Tuning a nanobody against a gp53-like tail fiber domain

A threonine on a target loop sits where the framework and CDR3 of a nanobody meet. The target is the gp53-like C-terminal domain of a putative tail fiber protein from Enterobacteriaceae. All structures and binding changes described here are predictions from computation, not experimental observations.

Target sequence: MSFFELSGIGTDNLIAKFPNGLIIQVFRRSFVNSATVAVPVITPTTYPTPFPSGLWGVFATKSTYAQVSMSCESATSTGFNIVTVLNTGAGGAATASSAYFIALGY

Starting nanobody: DVQLVESGGGLVQAGGSLGLSCAASGTIISGNQVGWYRQAPGKQREMVATSLDNGGLVYADSAKGRFTISRDNAKNTVYLQMNSLKPEDTAVYYCNYWRDSRDVPEADYWGQGTQVTVSS

Predicted starting complex, target first:
Amino acid sequence: MSFFELSGIGTDNLIAKFPNGLIIQVFRRSFVNSATVAVPVITPTTYPTPFPSGLWGVFATKSTYAQVSMSCESATSTGFNIVTVLNTGAGGAATASSAYFIALGY
Amino acid sequence: DVQLVESGGGLVQAGGSLGLSCAASGTIISGNQVGWYRQAPGKQREMVATSLDNGGLVYADSAKGRFTISRDNAKNTVYLQMNSLKPEDTAVYYCNYWRDSRDVPEADYWGQGTQVTVSS
Repeated sequence: MSFFELSGIGTDNLIAKFPNGLIIQVFRRSFVNSATVAVPVITPTTYPTPFPSGLWGVFATKSTYAQVSMSCESATSTGFNIVTVLNTGAGGAATASSAYFIALGY
Repeated sequence: DVQLVESGGGLVQAGGSLGLSCAASGTIISGNQVGWYRQAPGKQREMVATSLDNGGLVYADSAKGRFTISRDNAKNTVYLQMNSLKPEDTAVYYCNYWRDSRDVPEADYWGQGTQVTVSS
């Protein structure tokens, strides 16, 4: 007997649903790096599937070296904003980044 | 070898419109991020519009409502339609292609640029 439902194996969108109502989603997304110092760029994104009852939190660490700060902002049960801000005047080497995100909810 | 070739730049009066094209070769733009950037003399390069690998669109505040990025994956070409042009839109416009995946190293490619000049 399976204790959870698991979908999206081998893709960039993994969904695990647990019997107690916990939903964990692991996903990979690309986003635009800020190219101008102190000017944010917002890349809206969505979870692989909306959380039916609510989001607890979404977390990530950037997988590229570009000199931008990255945050997960304005999160709802359907998605959130990936926000980047260029920190230094030299400009980053890459126009974009990717990251793996983990979102937890129910 | 990846190449990006912009075209469609030129001189236009304020309030006018201009369409830019970027033909890609040596790679496939479908499923990858493409975008338009610009740089005016003495200024930092800035993002104008980006078409994400998942189909989402991101615009700079200065471009929202006036510029539209689109692509034709069959022609391996990305476009920028610019309407209601202003003198401050004068810049060299660059096409950008970026990819990153589990199996393919991150790569970032640029075109040579096309000059857009908006006269008052």

Numbering runs sequentially along each chain, without an antibody scheme. The threonine is target Thr95, touched by binder Tyr37, Asn96, Asp108 and Trp110. Beside it lie target strands, where CDR2 meets Ser30, Val32 and Thr43, and CDR3 meets Arg28. Each mutant is built from and compared with the current lead, initially the starting nanobody.

1. What does Val58Thr + Asp100Ser do to the binder? Predicted binding is far weaker. In the lead, CDR2's Val58 rests against target Val32 and Thr43, while CDR3's Asp100 forms a salt bridge with target Arg28. The mutant cannot be placed reliably on the target, so its contacts are unknown and neither mutation can be singled out.

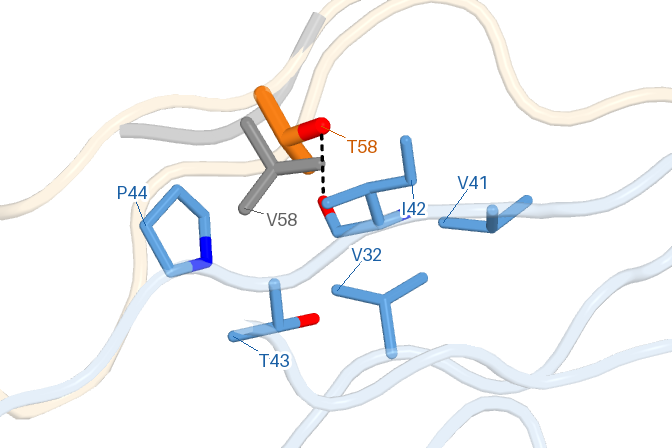
Val58Thr is shown near target Val32, Ile42 and Thr43, with the old side chain gray, the new one orange and target residues blue. Dashes in these pictures mark polar contacts in a single prediction; only those that persist from model to model count as bonds in the text.

2. How does Thr50Ile fare in CDR2? It is expected to reduce affinity. Both side chains lie against target Val32, so the larger, more hydrophobic one finds no new partner. Binder Arg102 also loses a hydrogen bond to target Tyr100, though the contacts give no clear cause for the decline.

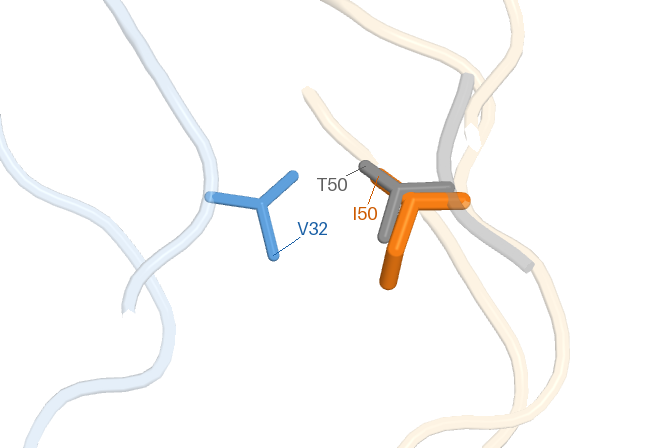
Thr50Ile is shown beside target Val32.

3. What follows from Asn54Tyr, also in CDR2? Computed binding goes up, and this mutant becomes the current lead. Asparagine has no lasting contact, whereas tyrosine lies against target Arg29, probably because its broad ring reaches farther and suits the long arginine side chain. Binder Gln33 also gains hydrogen bonds to target Ser30 and the Phe31 backbone.

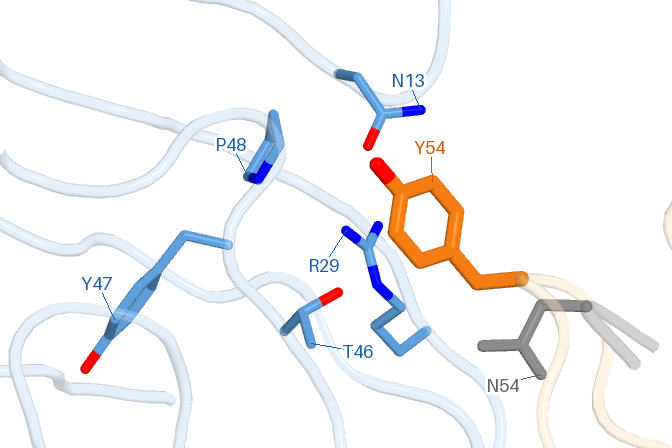
Asn54Tyr is shown with target Asn13, Arg29 and Thr46.

4. And Tyr54Met at the same position? It ranks worse. Methionine still touches target Arg29, but binder Trp98 and Asp100 each lose a contact with target Ser98. Reaching the arginine appears insufficient, and a flat, rigid ring may fit it better than a flexible chain.

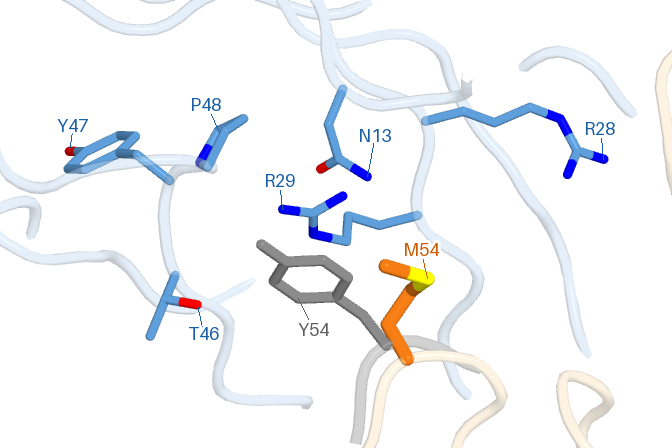
Tyr54Met is shown with target Asn13, Arg28 and Arg29.

5. What comes of Ile28Thr + Gln33Thr in CDR1 together with Asp103Tyr in CDR3? The combination is computed to be favorable and becomes the current lead. Binder positions 28 and 103 have no stable target contact before or after. Thr33 retains only glutamine's hydrogen bond to target Ser30. Binder Leu52 shifts from target Thr43 to Ser30 and Phe31, and Tyr54 gains a hydrogen bond to target Thr45. The benefit cannot be assigned to any one mutation.

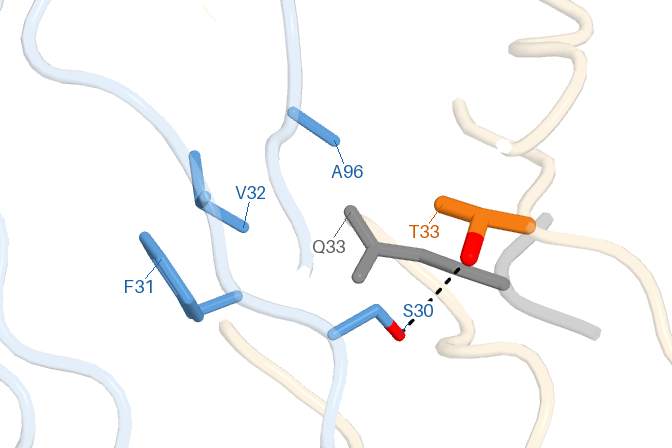
Gln33Thr is shown with target Ser30, Phe31 and Val32.

6. How does the binder respond to Val58Glu + Asn96His + Asp108Tyr? Computed binding drops sharply. Glu58 hydrogen-bonds to target Thr43 but gives up valine's packing there and on Val32. In CDR3, His96 preserves asparagine's contacts with target Thr95, while Tyr108 leans on Ala94 and Thr95 without aspartate's hydrogen bonds. Either the charge by a hydrophobic patch or the missing bonds could contribute.

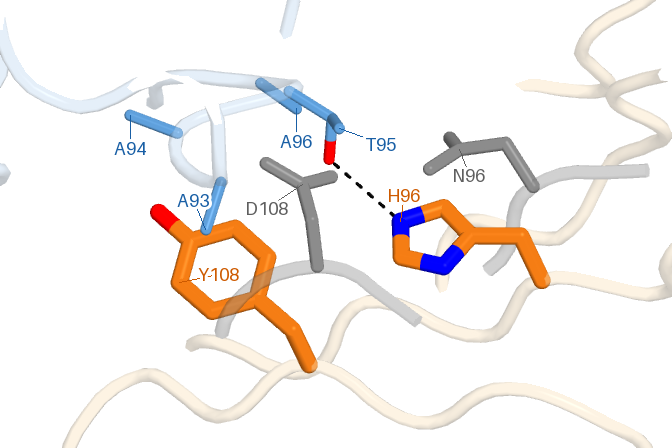
Asp108Tyr and Asn96His are shown with target Ala94, Thr95 and Ala96.

7. Where does Asp53Gln + Asn96His + Trp98Ile rank? Far worse than the current lead. In CDR2, Gln53 only grazes target Ser30, to which aspartate hydrogen-bonds. His96 again holds target Thr95. CDR3's Trp98 spans target Ala96, Ser97 and Ser98 and bonds to the Ala96 backbone, but isoleucine merely touches Ala96. Losing that broad ring plausibly hurts, though it is not tested alone.

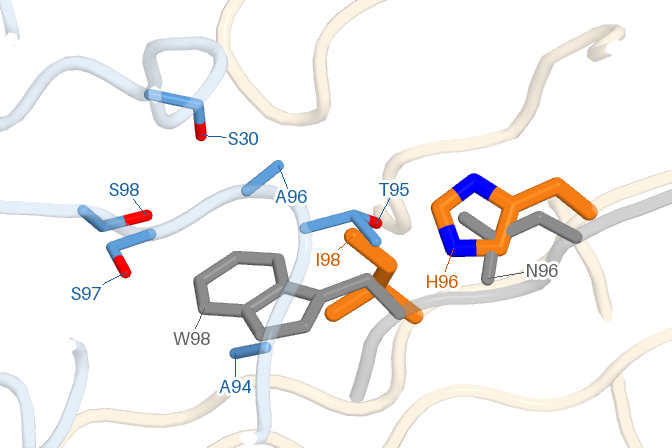
Trp98Ile and Asn96His are shown with target Thr95, Ala96, Ser97 and Ser98.

8. What is the effect of Asn96Asp + Glu106Lys + Asp108His, all in CDR3? Predicted binding is weaker. Asp96 keeps the hydrogen bond to target Thr95 but not the packing. Lys106 and His108 still touch target Thr64 and Thr95, respectively, without the hydrogen bonds the acids make. These lost polar contacts may together explain the result.

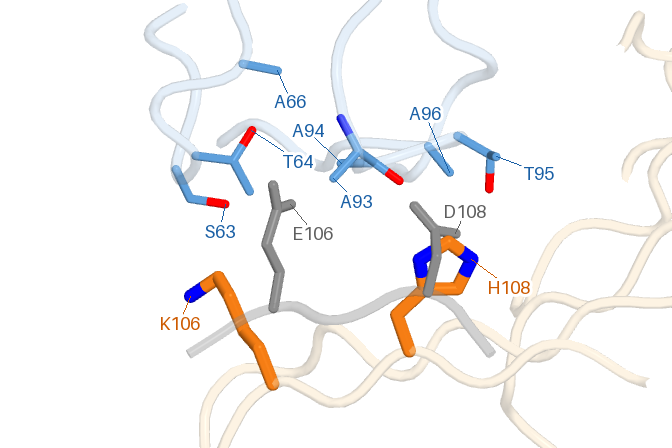
Asp108His and Glu106Lys are shown with target Thr64, Ala94 and Thr95.

9. What happens with Leu52Val in CDR2? It is expected to enhance affinity, making it the current lead. Valine keeps leucine's contacts with target Ser30 and Phe31 and adds Thr43. Neighboring binder Asp53 gains packing on target Arg29 and Ser30 and a hydrogen bond to the Ser30 backbone. The shorter side chain may let the loop settle closer to the strand.

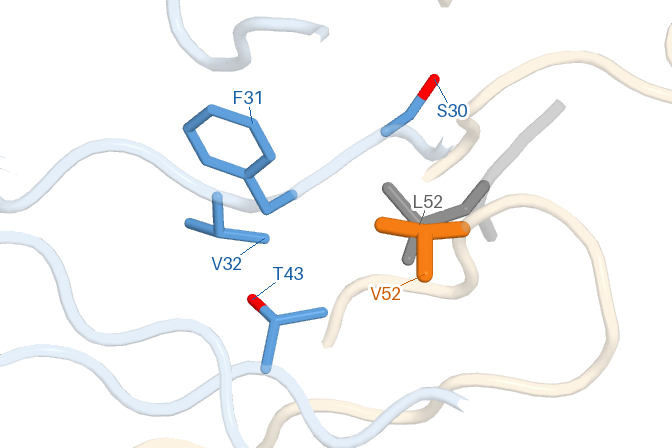
Leu52Val is shown with target Ser30, Phe31 and Thr43.

10. What about Pro105Gly in CDR3? It ranks about the same, and the current lead stays. Neither residue holds a contact with the target. Binder Val58 picks up target Ile42, without an evident benefit.

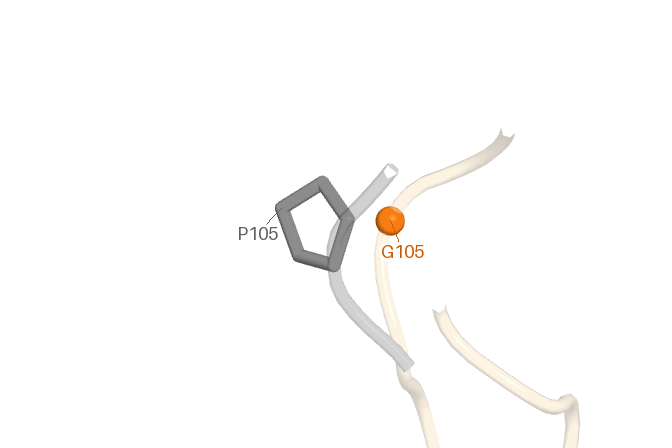
Pro105Gly is shown, with no target residue near enough to draw.

11. How does Asp108Arg in CDR3 compare? It is computed to be unfavorable. Aspartate hydrogen-bonds to both the side chain and backbone of target Thr95, whereas arginine only brushes Thr95 and Ala96. Binder Tyr37 and Asn96 lose their Thr95 contacts too. A long, positive side chain seems unable to replace this short hydrogen-bond acceptor.

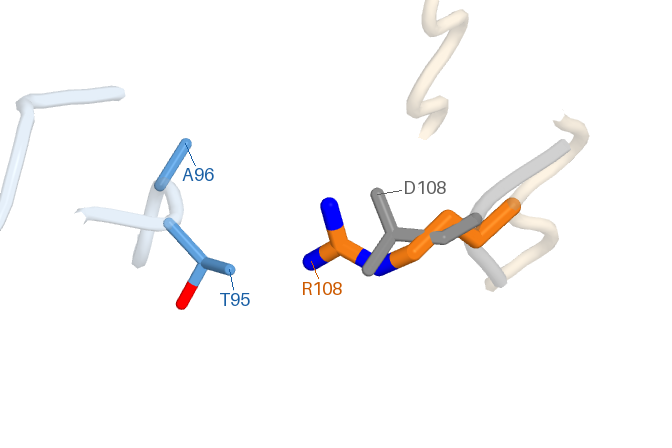
Asp108Arg is shown near target Thr95 and Ala96, with the old binder overlaid on the new pose.

12. What does Val104Gly + Pro105Gly do in CDR3? Predicted binding is stronger, and the pair enters the current lead. Neither position engages the target before or after, but binder Tyr54 gains packing and a hydrogen bond with target Asp12, and Val58 reaches target Ile42. Since Pro105Gly alone is neutral, Val104Gly seems necessary, by itself or through the pairing. A more flexible loop is one possible reason.

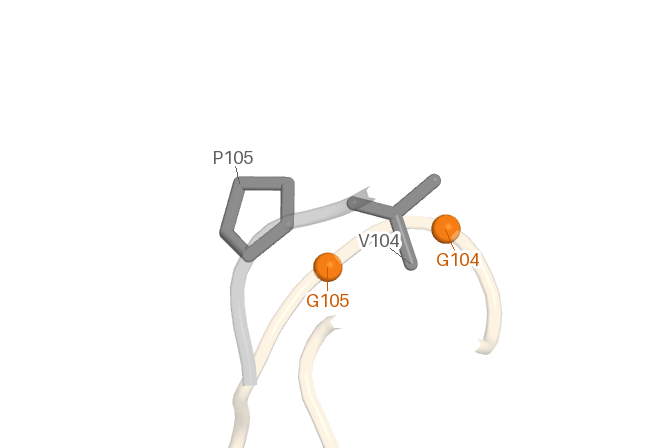
Val104Gly and Pro105Gly are shown, with no target residue close enough to include.

13. How does Asn96Ser + Asp100Tyr in CDR3 turn out? Computed binding goes down. Serine drops asparagine's hydrogen bond to target Thr95. The new tyrosine lies against target Arg28, Ser63, Thr64 and Ser98, but lacks aspartate's salt bridge to Arg28 and hydrogen bond to Ser98. Wider packing apparently fails to repay the combined polar losses, even with binder Asp53 now pairing with Arg28.

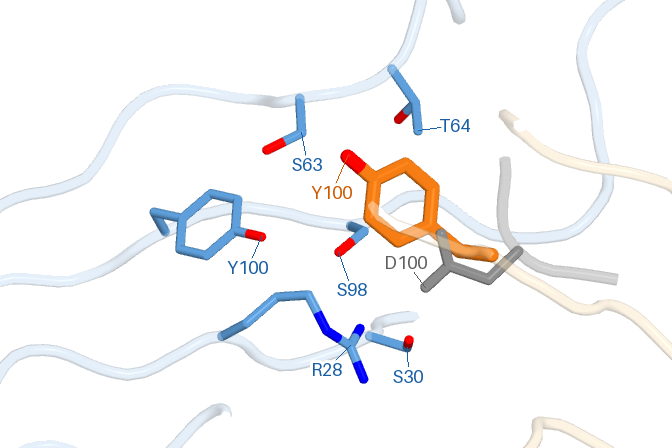
Asp100Tyr is shown with target Arg28, Ser63, Thr64 and Ser98.

14. What results from Val52Leu + Tyr54Asp + Asp108Glu? The mutant ranks worse. Leu52 loses target Thr43. Asp54 scarcely reaches target Arg29 and gives up tyrosine's packing and hydrogen bonds with target Asp12 and Asn13. Glu108 preserves aspartate's contacts with target Thr95, so the CDR2 mutations, which undo earlier gains, are the likelier causes.

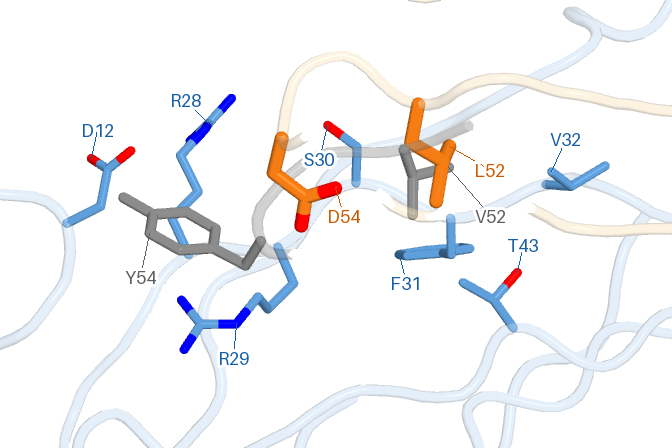
Val52Leu and Tyr54Asp are shown with target Asp12, Arg29, Ser30 and Thr43.

15. What does Glu106Tyr bring to CDR3? It is expected to reduce affinity. In the current lead, glutamate hydrogen-bonds to target Tyr65 and rests against Tyr65 and Ala94. Tyrosine keeps only the packing on Tyr65, suggesting that the carboxylate serves this spot better than a ring.

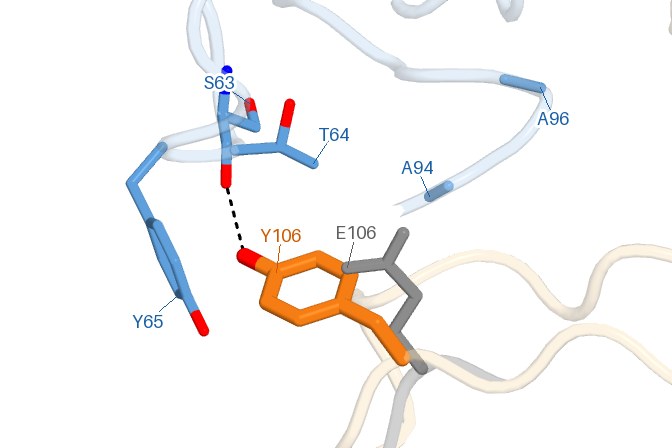
Glu106Tyr is shown with target Thr64, Tyr65 and Ala94.

16. How does Asp100Ser fare by itself in CDR3? Predicted binding is weaker. Serine hydrogen-bonds to target Arg28 and Ser98, but being neutral it cannot form aspartate's salt bridge. Binder Tyr54 also loses target Asp12. The charge probably matters, consistent with both earlier mutants that replace Asp100.

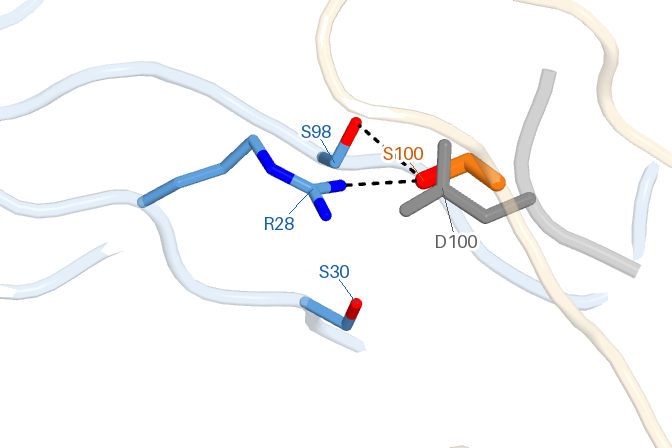
Asp100Ser is shown with target Arg28, Ser30 and Ser98.

The best design is mutant 12, carrying Ile28Thr + Gln33Thr + Leu52Val + Asn54Tyr + Asp103Tyr + Val104Gly + Pro105Gly. Its predicted binding is far stronger than that of the starting nanobody, and its interface is modeled with confidence.

Final nanobody: DVQLVESGGGLVQAGGSLGLSCAASGTTISGNTVGWYRQAPGKQREMVATSVDYGGLVYADSAKGRFTISRDNAKNTVYLQMNSLKPEDTAVYYCNYWRDSRYGGEADYWGQGTQVTVSS

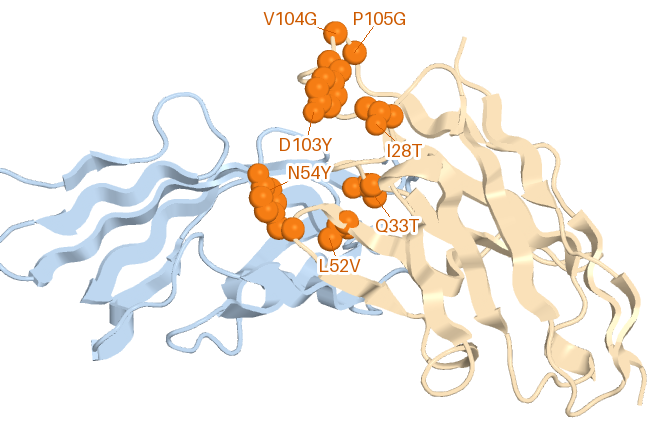
The whole final complex is shown with the target pale blue, the binder pale orange and side chains that differ from the start as orange spheres.

Along the target's strands, the predictions favor compact CDR2 side chains: Val52 against Ser30, Phe31 and Thr43, and threonine rather than isoleucine at binder position 50, against Val32. They favor an aromatic ring at binder position 54, where tyrosine covers target Arg29 and hydrogen-bonds to Asp12 and Asn13.

In CDR3, they favor acids that make specific polar contacts: Asp100 with target Arg28, Glu106 with target Tyr65, and Asp108 with target Thr95. Paired glycines at binder positions 104 and 105 are favored too, apparently indirectly. Binder Asp53, Val58, Asn96 and Trp98 look worth keeping, though each is changed only alongside other mutations. The predictions argue against lengthening the side chain at binder position 52, giving up the ring at 54, or trading the CDR3 acids at the interface for neutral, aromatic or positive residues.